# Antibody mutations against a putative restriction endonuclease domain-containing protein

The target is a putative restriction endonuclease domain-containing protein, possibly a single domain of it.

Target sequence: MTVPDADRPHSRLGGSEDSFPGRLTEIVEGRVMTNPVQPFHGRTIQRLWSDLEGQLPSGWAVVSDVAFPFDDDNEFCPDLAVIPAEAEDENRSAYPADLIELVVEVVSPSSVRRDYEVKPSWYASRGIANYLVVDPLKGHCVTMWNPGPDGYRGRDVLPYGADLTIDSPLGKLRLDTARLPVDPKARHRS

Starting antibody Fv, numbered sequentially along each chain: VH: EVQLVESGGGLVQPGGSLRLSCAASGFSIFLYEIHWVRQAPGKGLEWVASIDILLSKTSYADSVKGRFTISADTSKNTAYLQMNSLRAEDTAVYYCARNRLETSRSRSDPYGDGFDYWGQGTLVTVSS VL: DIQMTQSPSSLSASVGDRVTITCRASQSISNYLAWYQQKPGKAPKLLIYSASNLESGVPSRFSGSRSGTDFTLTISSLQPEDFATYYCQQQYRYPLTFGQGTKVEIK

Here is the predicted structure of the unmutated complex.
């Protein structure tokens, strides 16, 4: 069933070419942020996207780099989001975050604070059932579930290669992290 | 066996400073929220501060904001409460506590919050 | 800030009595409420989490319930070791807040 949401978010990023032409941007705590990335970031997204698409039930889609406004000071473009296919079919540049069943952020050097400190409480505040942080800088994943007003109540930290299964209303989603690339500079901290 | 042990309490003059320690064993403080709770003599419990190391988040009660700083050292598995500009009303027993946490292995278990382990407390007395 | 109003502030009871303690939140806190027991000179001990779930090792005579913003701790048959002070705490939103406590004394 597709019913227009009366509370459709108003995107502040839409329609402005002057801030950072040709770059993906977010608004985080009132600041316009760019996310310069490294090849491992894109490789990680590609592999996770492929794993997710193969497992989602009919009626659900994976989107990337689509805006989700939360308020005037916070509008995020997560690396991956799972939303209803009917919403995807409307082909909009922005959607209400309440539509997301699973949101995934792949950490880059410029996004560490956003992905770990800021975004969990915003994603949880919209009732997003699962938030996954995939961190090529440390070679681990953080899964978060059971959203509350100040963040998620459940979480686990899994090294790459461990069994990453997300229990969701869409079913159990298994992600293969064993061959995800890890930043060579993060390896040997002695 | 999960343990939390506070230390660093004592007698201090108003305006002074003190650092409390909360040494944890039987679990990693990297994975859990650590909280400080205080209890003035003959009074009830008051939440003071929390730290979530994984998510780099701290929170403070209004009564201590700007004067107290919570921190942690994961290599020592120890949390700290730096208390500056101390006042007579800061006199209390200070407890550290761990917030209960669901893990992926426990996804089917009843979920929820609550301080499931507490230290023995350390007394801070602020008087001239 | 969410205020937690606990009643009664104290009560006297005999071994074997059914005891109820109530805690009212100033706004909705869903089921994010914990109950603690504290004996003199000791740290608090978690009894109930998420309004109604019994913590491991806590006797089954303790139970918790919720009706809207009203929460109840019940001790079905009071035992000698249950004479203590009881606190509720909301964990819905920072700052985390406790009720003022209920002292349960021997009649």
């Amino acid at each position: 069933m597709t019913v227009p949401d009366a509370d459709r978010p108003h995107s502040r990023l839409g329609g402005s070419e002057d801030s950072f032409p040709g770059r993906l941007t977010e608004i985080v705590e009132g600041r316009v942020m760019t996310n310069p990335v490294q090849p491992f970031h894109g490789r990680t997204i590609q592999r996770l996207w492929s794993d997710l698409e193969g497992q989602l039930p009919s009626g659900w889609a994976v989107v990337s780099d689509v805006a989700f406004p939360f308020d005037d000071d916070n509008e995020f473009c997560p690396d991956l989001a799972v939303i209803p296919a009917e919403a995807e079919d409307e082909n909009r540049s922005a959607y209400p975050a309440d539509l997301i069943e699973l949101v995934v952020e792949v950490v880059s050097p410029s996004s560490v604070r956003r992905d770990y400190e800021v975004k969990p409480s915003w994603y949880a505040s919209r009732g997003i059932a699962n938030y996954l942080v995939v961190d090529p800088l440390k070679g681990h994943c953080v899964t978060m579930w059971n959203p509350g007003p100040d963040g998620y109540r459940g979480r686990d930290v899994l090294p790459y290669g461990a069994d990453l299964t997300i229990d969701s209303p869409l079913g159990k989603l298994r992600l293969d992290t064993a061959r995800l690339p890890v930043d060579p500079k993060a390896r040997h901290r002695s | 066996e999960v343990q939390l042990v506070e230390s660093g309490g004592g007698l201090v003059q108003p305006g002074g400073s003190l650092r409390l320690s909360c040494a944890a064993s039987g679990f990693s403080i990297f994975l859990y929220e650590i909280h400080w709770v205080r209890q003035a003599p003959g009074k009830g419990l008051e939440w003071v501060a929390s730290i979530d190391i994984l998510l780099s988040k701290t929170s403070y009660a209004d009564s201590v904001k700007g004067r107290f700083t919570i921190s942690a050292d994961t290599s020592k598995n120890t949390a700290y409460l730096q208390m500056n500009s101390l006042r007579a009303e800061d006199t209390a027993v200070y407890y550290c506590a761990r917030n209960r946490l669901e893990t992926s292995r426990s996804r089917s278990d009843p979920y929820g919050d609550g301080f499931d382990y507490w230290g023995q407390g350390t007394l801070v007395t602020v008087s001239s | 800030d969410i205020q937690m109003t606990q009643s009664p502030s104290s009560l006297s009871a005999s071994v074997g009595d059914r005891v109820t303690i109530t805690c009212r939140a100033s706004q909705s806190i869903s089921n994010y409420l914990a109950w603690y027991q504290q004996k003199p000179g000791k740290a608090p001990k978690l009894l109930i989490y998420s309004a109604s779930n019994l913590e491991s090792g806590v006797p089954s005579r303790f139970s918790g319930s919720r009706s809207g913003t009203d929460f109840t701790l019940t001790i079905s048959s009071l035992q000698p070791e249950d004479f203590a002070t009881y606190y509720c705490q909301q964990q819905y939103r920072y700052p985390l807040t406790f009720g003022q406590g209920t002292k349960v004394e021997i009649k």

All structures and binding effects described here are computational estimates that only experiments could confirm.

## Heavy Ser56 to Gly and heavy Leu101 to Gln

Mutating heavy Ser56 to Gly and heavy Leu101 to Gln is predicted to impair binding severely relative to the starting design, our initial baseline. Ser56 in CDR-H2 rests against target Glu117, and Leu101 in CDR-H3 against target Arg155. The variant cannot be placed reliably on the target. Glycine loosens the backbone and glutamine makes a nonpolar contact polar, so either could be responsible.

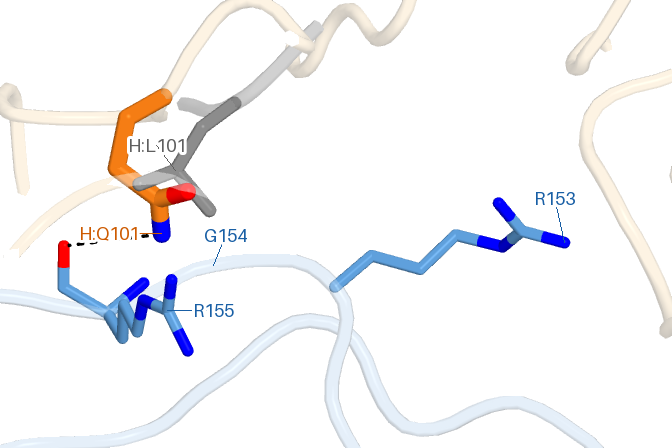
Heavy Leu101 to Gln near target Arg153, Gly154 and Arg155, with the old side chain gray, the new one orange and target residues blue. These views use one predicted model apiece and draw its polar contacts as dashes; the discussion ignores those that don't recur across predictions.

## Light Tyr92 to Phe

Changing light Tyr92 to Phe is predicted to impair binding. Both residues lie against target Pro149 from CDR-L3 and form a backbone hydrogen bond to target Arg153. The missing hydroxyl presumably matters, but these contacts do not show why.

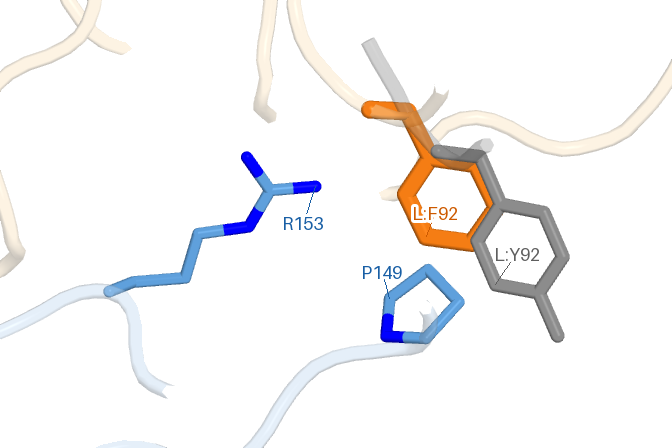
Light Tyr92 to Phe beside target Pro149 and Arg153.

## Light Tyr92 to Leu

With light Tyr92 mutated to Leu, binding is predicted to be greatly impaired. No dependable pose emerges. Aromatic faces stack well on proline, and a branched leucine probably cannot cover target Pro149 in the same way. The larger penalty than for phenylalanine fits that reading.

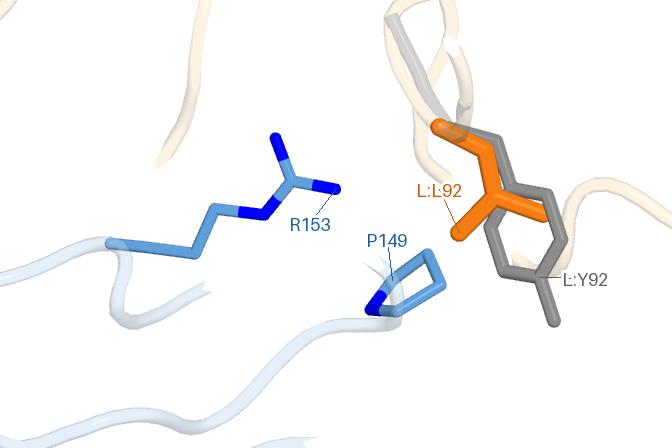
Light Tyr92 to Leu, overlaid on the baseline pose, with target Pro149 and Arg153.

## Light Tyr32 to Phe

The light Tyr32 to Phe mutation is predicted to impair binding, so it is not kept. This CDR-L1 ring sits against target Arg153 before and after, a pairing typical of aromatic and positively charged side chains. The contacts leave the loss unexplained, although the ring may benefit from carrying a polar group.

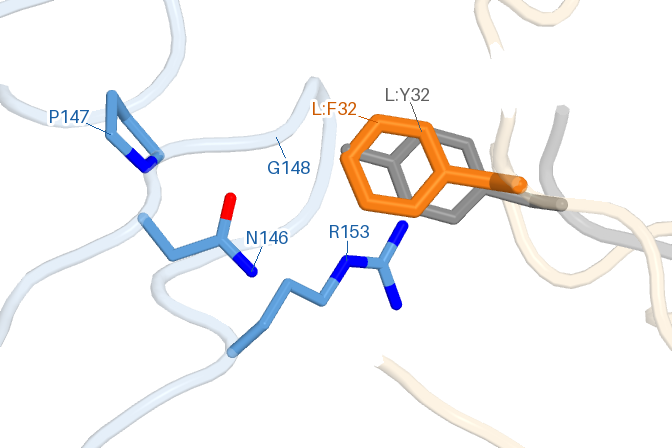
Light Tyr32 to Phe with target Asn146, Pro147, Gly148 and Arg153.

## Heavy Leu54 to Ser and light Tyr92 to Leu

Combining heavy Leu54 to Ser with light Tyr92 to Leu is predicted to impair binding sharply. In the baseline, Leu54 in CDR-H2 nestles against target Val142, Arg155 and Val157, a surface that small, polar serine would cover poorly. The variant's placement is uncertain, but the light mutation does that alone, so we cannot assign a cost to serine.

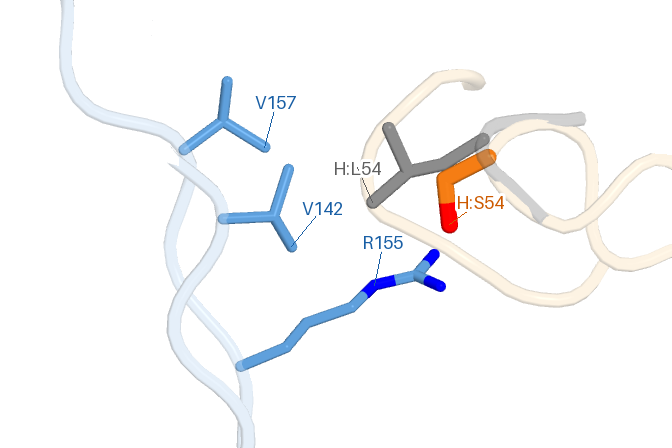
Heavy Leu54 to Ser, overlaid on the baseline pose, with target Val142, Arg155 and Val157.

## Heavy Leu55 to Gln and light Tyr32 to Gly

For heavy Leu55 to Gln together with light Tyr32 to Gly, the prediction is strongly impaired binding. Leu55 in CDR-H2 normally meets target Tyr116 and Met144, while light Tyr32 lies along target Arg153. One mutation puts an amide against a largely hydrophobic patch and the other removes a ring. Either or both may explain why no trustworthy complex is modelled.

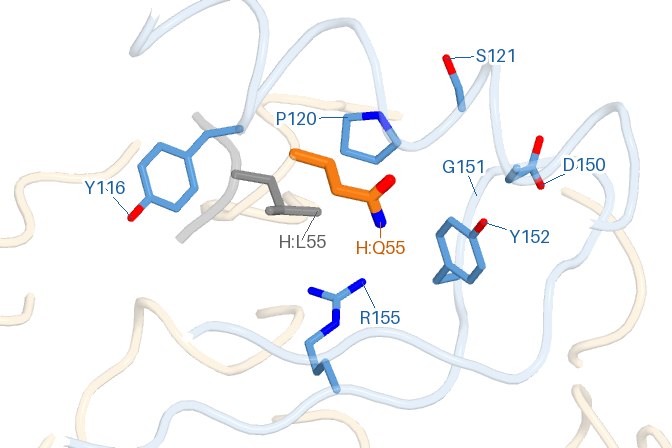
Heavy Leu55 to Gln with nearby target residues, including Tyr116, Pro120 and Arg155.

## Heavy Leu55 to Gly

On its own, heavy Leu55 to Gly is predicted to impair binding drastically, and the starting design remains the baseline. The pose again becomes unreliable. Glycine offers no side chain to target Tyr116 and Met144, suggesting that leucine helps anchor the loop, though added flexibility could also contribute.

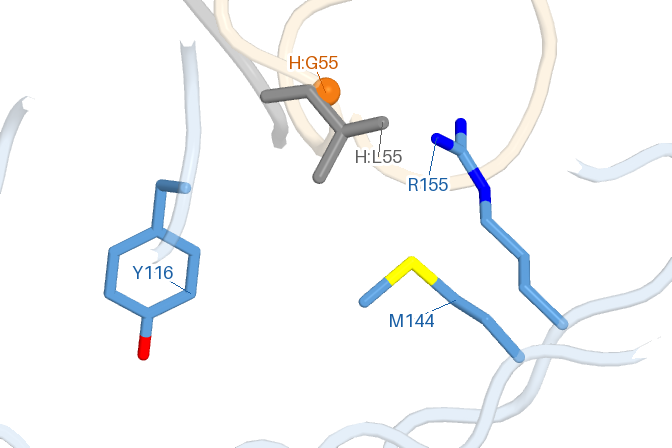
Heavy Leu55 to Gly, overlaid on the baseline pose, with target Tyr116, Met144 and Arg155.

## Heavy Ser104 to Arg

Replacing heavy Ser104 with Arg is predicted to improve binding, and this variant becomes the baseline. Both side chains only graze target Trp145 from CDR-H3, so direct contacts do not account for the gain. One possibility is longer-range attraction between arginine and acidic target residues such as Asp156.

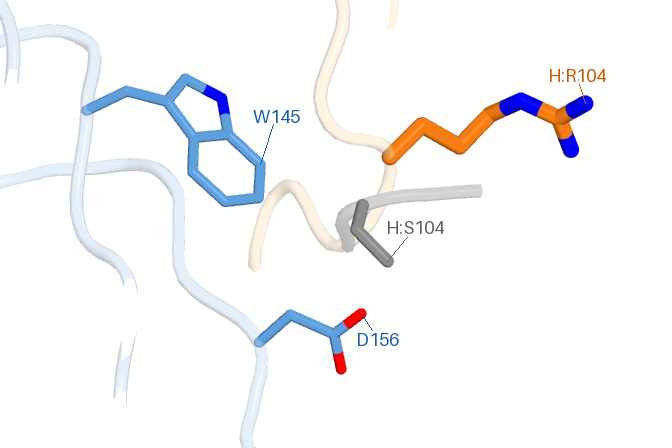
Heavy Ser104 to Arg near target Trp145 and Asp156.

## Heavy Leu101 to Phe and light Tyr32 to Trp

Heavy Leu101 to Phe, paired with light Tyr32 to Trp, is predicted to improve binding, and both join Arg104 in the baseline. Phe101 keeps the contact with target Arg155, now offering an aromatic face. Trp32 retains target Arg153 and extends to Pro147 and Gly148, and like tyrosine it has a hydrogen-bond donor.

Elsewhere, heavy Asp113 settles against target Arg153, while heavy Leu55 loses target Met144 and light Tyr92 loses its backbone bond to Arg153. Broader aromatic coverage plausibly outweighs these losses, but neither mutation can be credited separately.

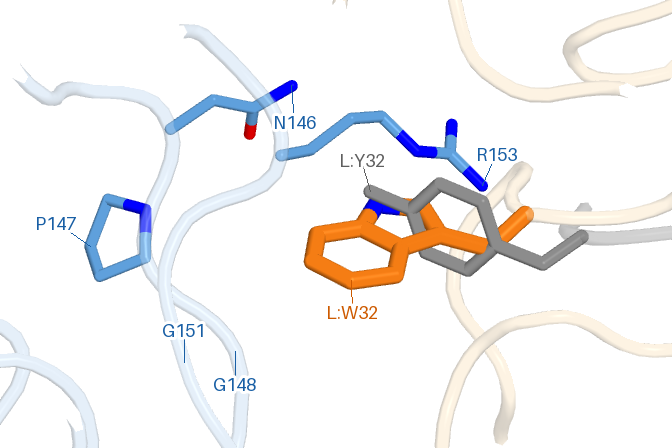
Light Tyr32 to Trp with target residues including Pro147, Gly148 and Arg153.

## Heavy Tyr32 to His

Heavy Tyr32 to His is predicted to leave binding essentially unchanged, and the baseline keeps tyrosine. This CDR-H1 residue only brushes target Arg155, and histidine makes no consistent contact. A new hydrogen bond from light Asn31 to target Arg153 brings no net benefit. Heavy position 32 appears peripheral.

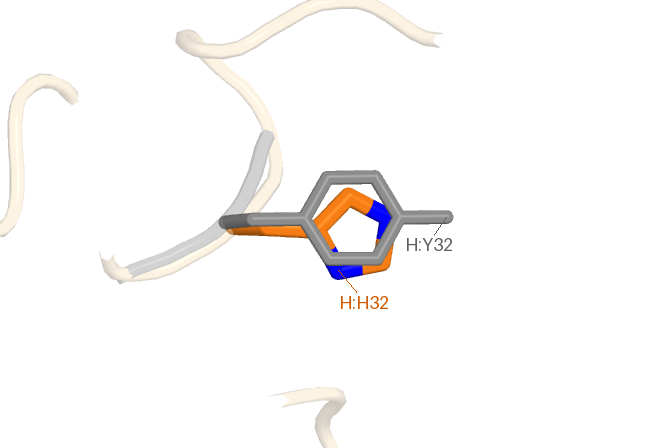
Heavy Tyr32 to His, with no target residue close enough to be drawn.

## Heavy Thr103 to Leu

Mutating heavy Thr103 to Leu is predicted to impair binding substantially. Threonine lightly touches target Trp145 and Arg155, whereas leucine skims only Trp145. Light Trp32 also loses target Pro147. Such small changes hardly explain so large an effect. Threonine's hydroxyl or compact, branched shape may help organize CDR-H3.

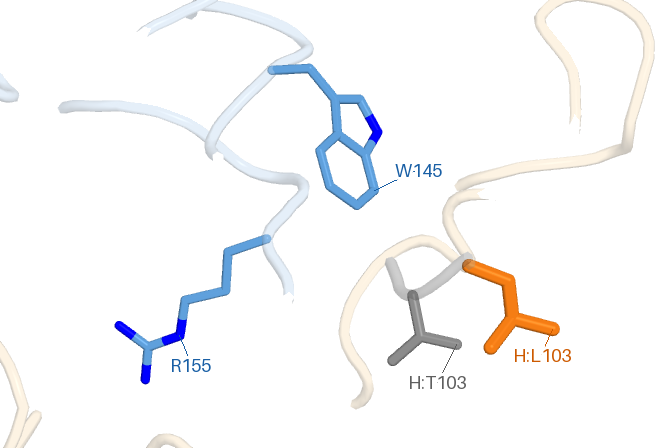
Heavy Thr103 to Leu near target Trp145 and Arg155.

## Heavy Arg105 to Lys and light Tyr92 to Leu

When heavy Arg105 to Lys accompanies light Tyr92 to Leu, binding is predicted to be severely impaired. Arg105 in CDR-H3 makes glancing contact with target Trp145 and Asp167, and Tyr92 still covers target Pro149 in the baseline. The variant has no well-defined pose. Lysine preserves the charge, but its effect is masked by a partner mutation that was already damaging alone.

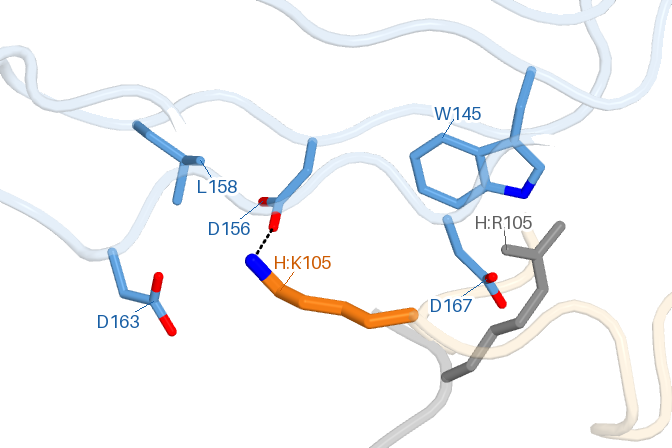
Heavy Arg105 to Lys with target residues including Trp145, Asp156 and Asp167.

## Heavy Leu54 to Tyr

Heavy Leu54 to Tyr is predicted to impair binding by a wide margin. In the current baseline, leucine fits among target Tyr116, Val142 and Arg155. With tyrosine, the complex cannot be modelled with confidence, perhaps because a long, rigid ring does not fit the space leucine occupies.

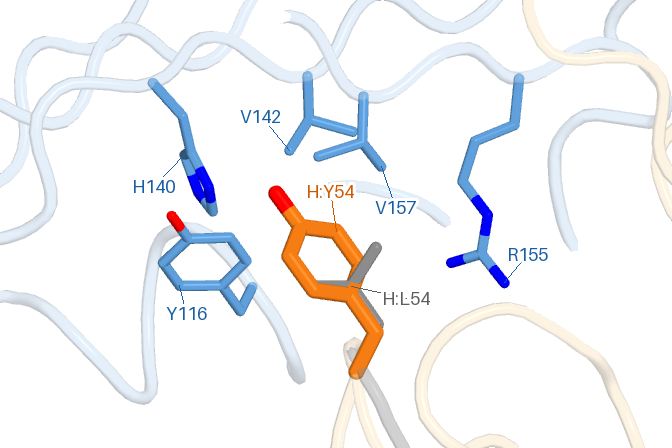
Heavy Leu54 to Tyr, overlaid on the baseline pose, with target residues including Tyr116, Val142 and Arg155.

## Heavy Leu55 to Tyr

Substituting Tyr for heavy Leu55 is likewise predicted to impair binding greatly. Leucine now contacts target Tyr116 and Pro120, and the variant yields no reliable placement. Together with the glycine and glutamine variants, this suggests a site that prefers a medium-sized, nonpolar side chain.

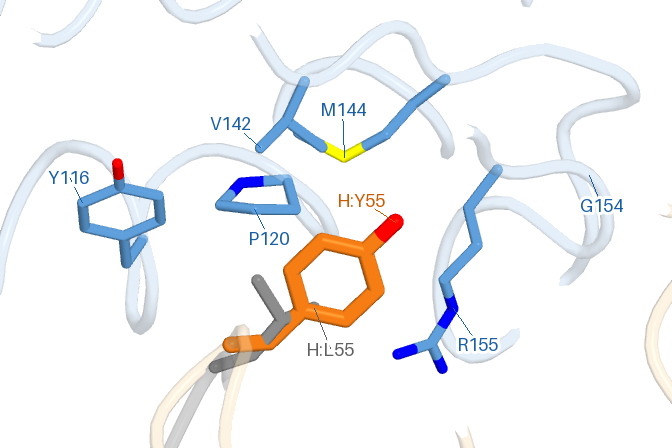
Heavy Leu55 to Tyr with target residues including Tyr116, Pro120 and Met144.

## Heavy Asp113 to Thr

Changing heavy Asp113 to Thr is predicted to improve binding, and the mutation is carried forward. Aspartate in CDR-H3 forms a salt bridge with target Arg153. Threonine stays against that arginine and hydrogen-bonds to it instead. Meanwhile, heavy Leu55 gains contact with target Arg155, and heavy Arg104 forms a salt bridge with target Asp167.

A neutral side chain may cost less to strip of water, or may let the loop settle differently. Giving up a salt bridge can evidently be favorable in the model.

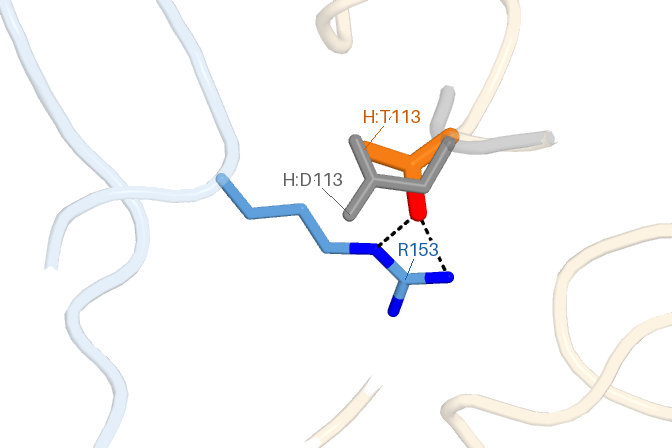
Heavy Asp113 to Thr beside target Arg153.

## The resulting design

The best design carries heavy Leu101 to Phe, Ser104 to Arg and Asp113 to Thr, plus light Tyr32 to Trp. It is predicted to bind far better than the start, with a confidently modelled interface.

Final sequence: VH: EVQLVESGGGLVQPGGSLRLSCAASGFSIFLYEIHWVRQAPGKGLEWVASIDILLSKTSYADSVKGRFTISADTSKNTAYLQMNSLRAEDTAVYYCARNRFETRRSRSDPYGTGFDYWGQGTLVTVSS VL: DIQMTQSPSSLSASVGDRVTITCRASQSISNWLAWYQQKPGKAPKLLIYSASNLESGVPSRFSGSRSGTDFTLTISSLQPEDFATYYCQQQYRYPLTFGQGTKVEIK

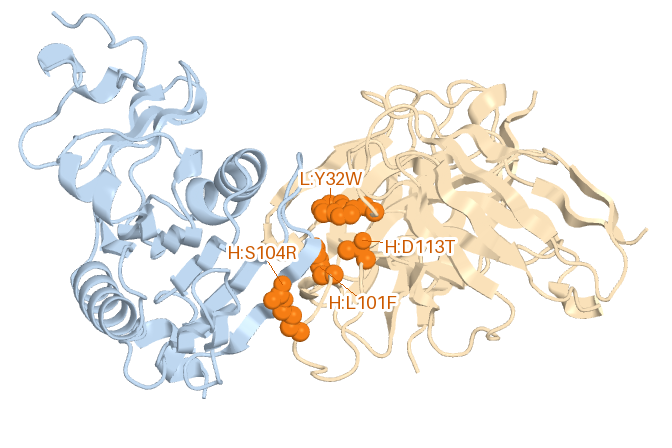
The final complex, with the target pale blue, the antibody pale orange and side chains that differ from the start as orange spheres.

## What this target wants from a binder

The predictions favor surrounding target Arg153 and Arg155 with aromatic faces and polar partners. Arg153 meets light Trp32 and hydrogen-bonds to heavy Thr113 and light Ser50. Arg155 meets heavy Phe101 and forms a salt bridge with heavy Asp52. Heavy Glu102 pairs with the backbone of both arginines and also hydrogen-bonds to target Trp145 and Asn146. Asp52, Glu102 and Ser50 were never varied, so their importance is inferred from the structure.

The modelled interface also favors leucines at heavy 54 and 55 against the patch around target Tyr116, Pro120 and Val142, and tyrosine at light 92 against target Pro149. Positive charge suits the acidic edge, where heavy Arg104 and Arg105 pair with target Asp167 and Asp156, respectively.

The predictions argue against tyrosine at heavy 54 or 55, glycine at heavy 55, leucine at heavy 103 or light 92, and phenylalanine at light 32 or 92.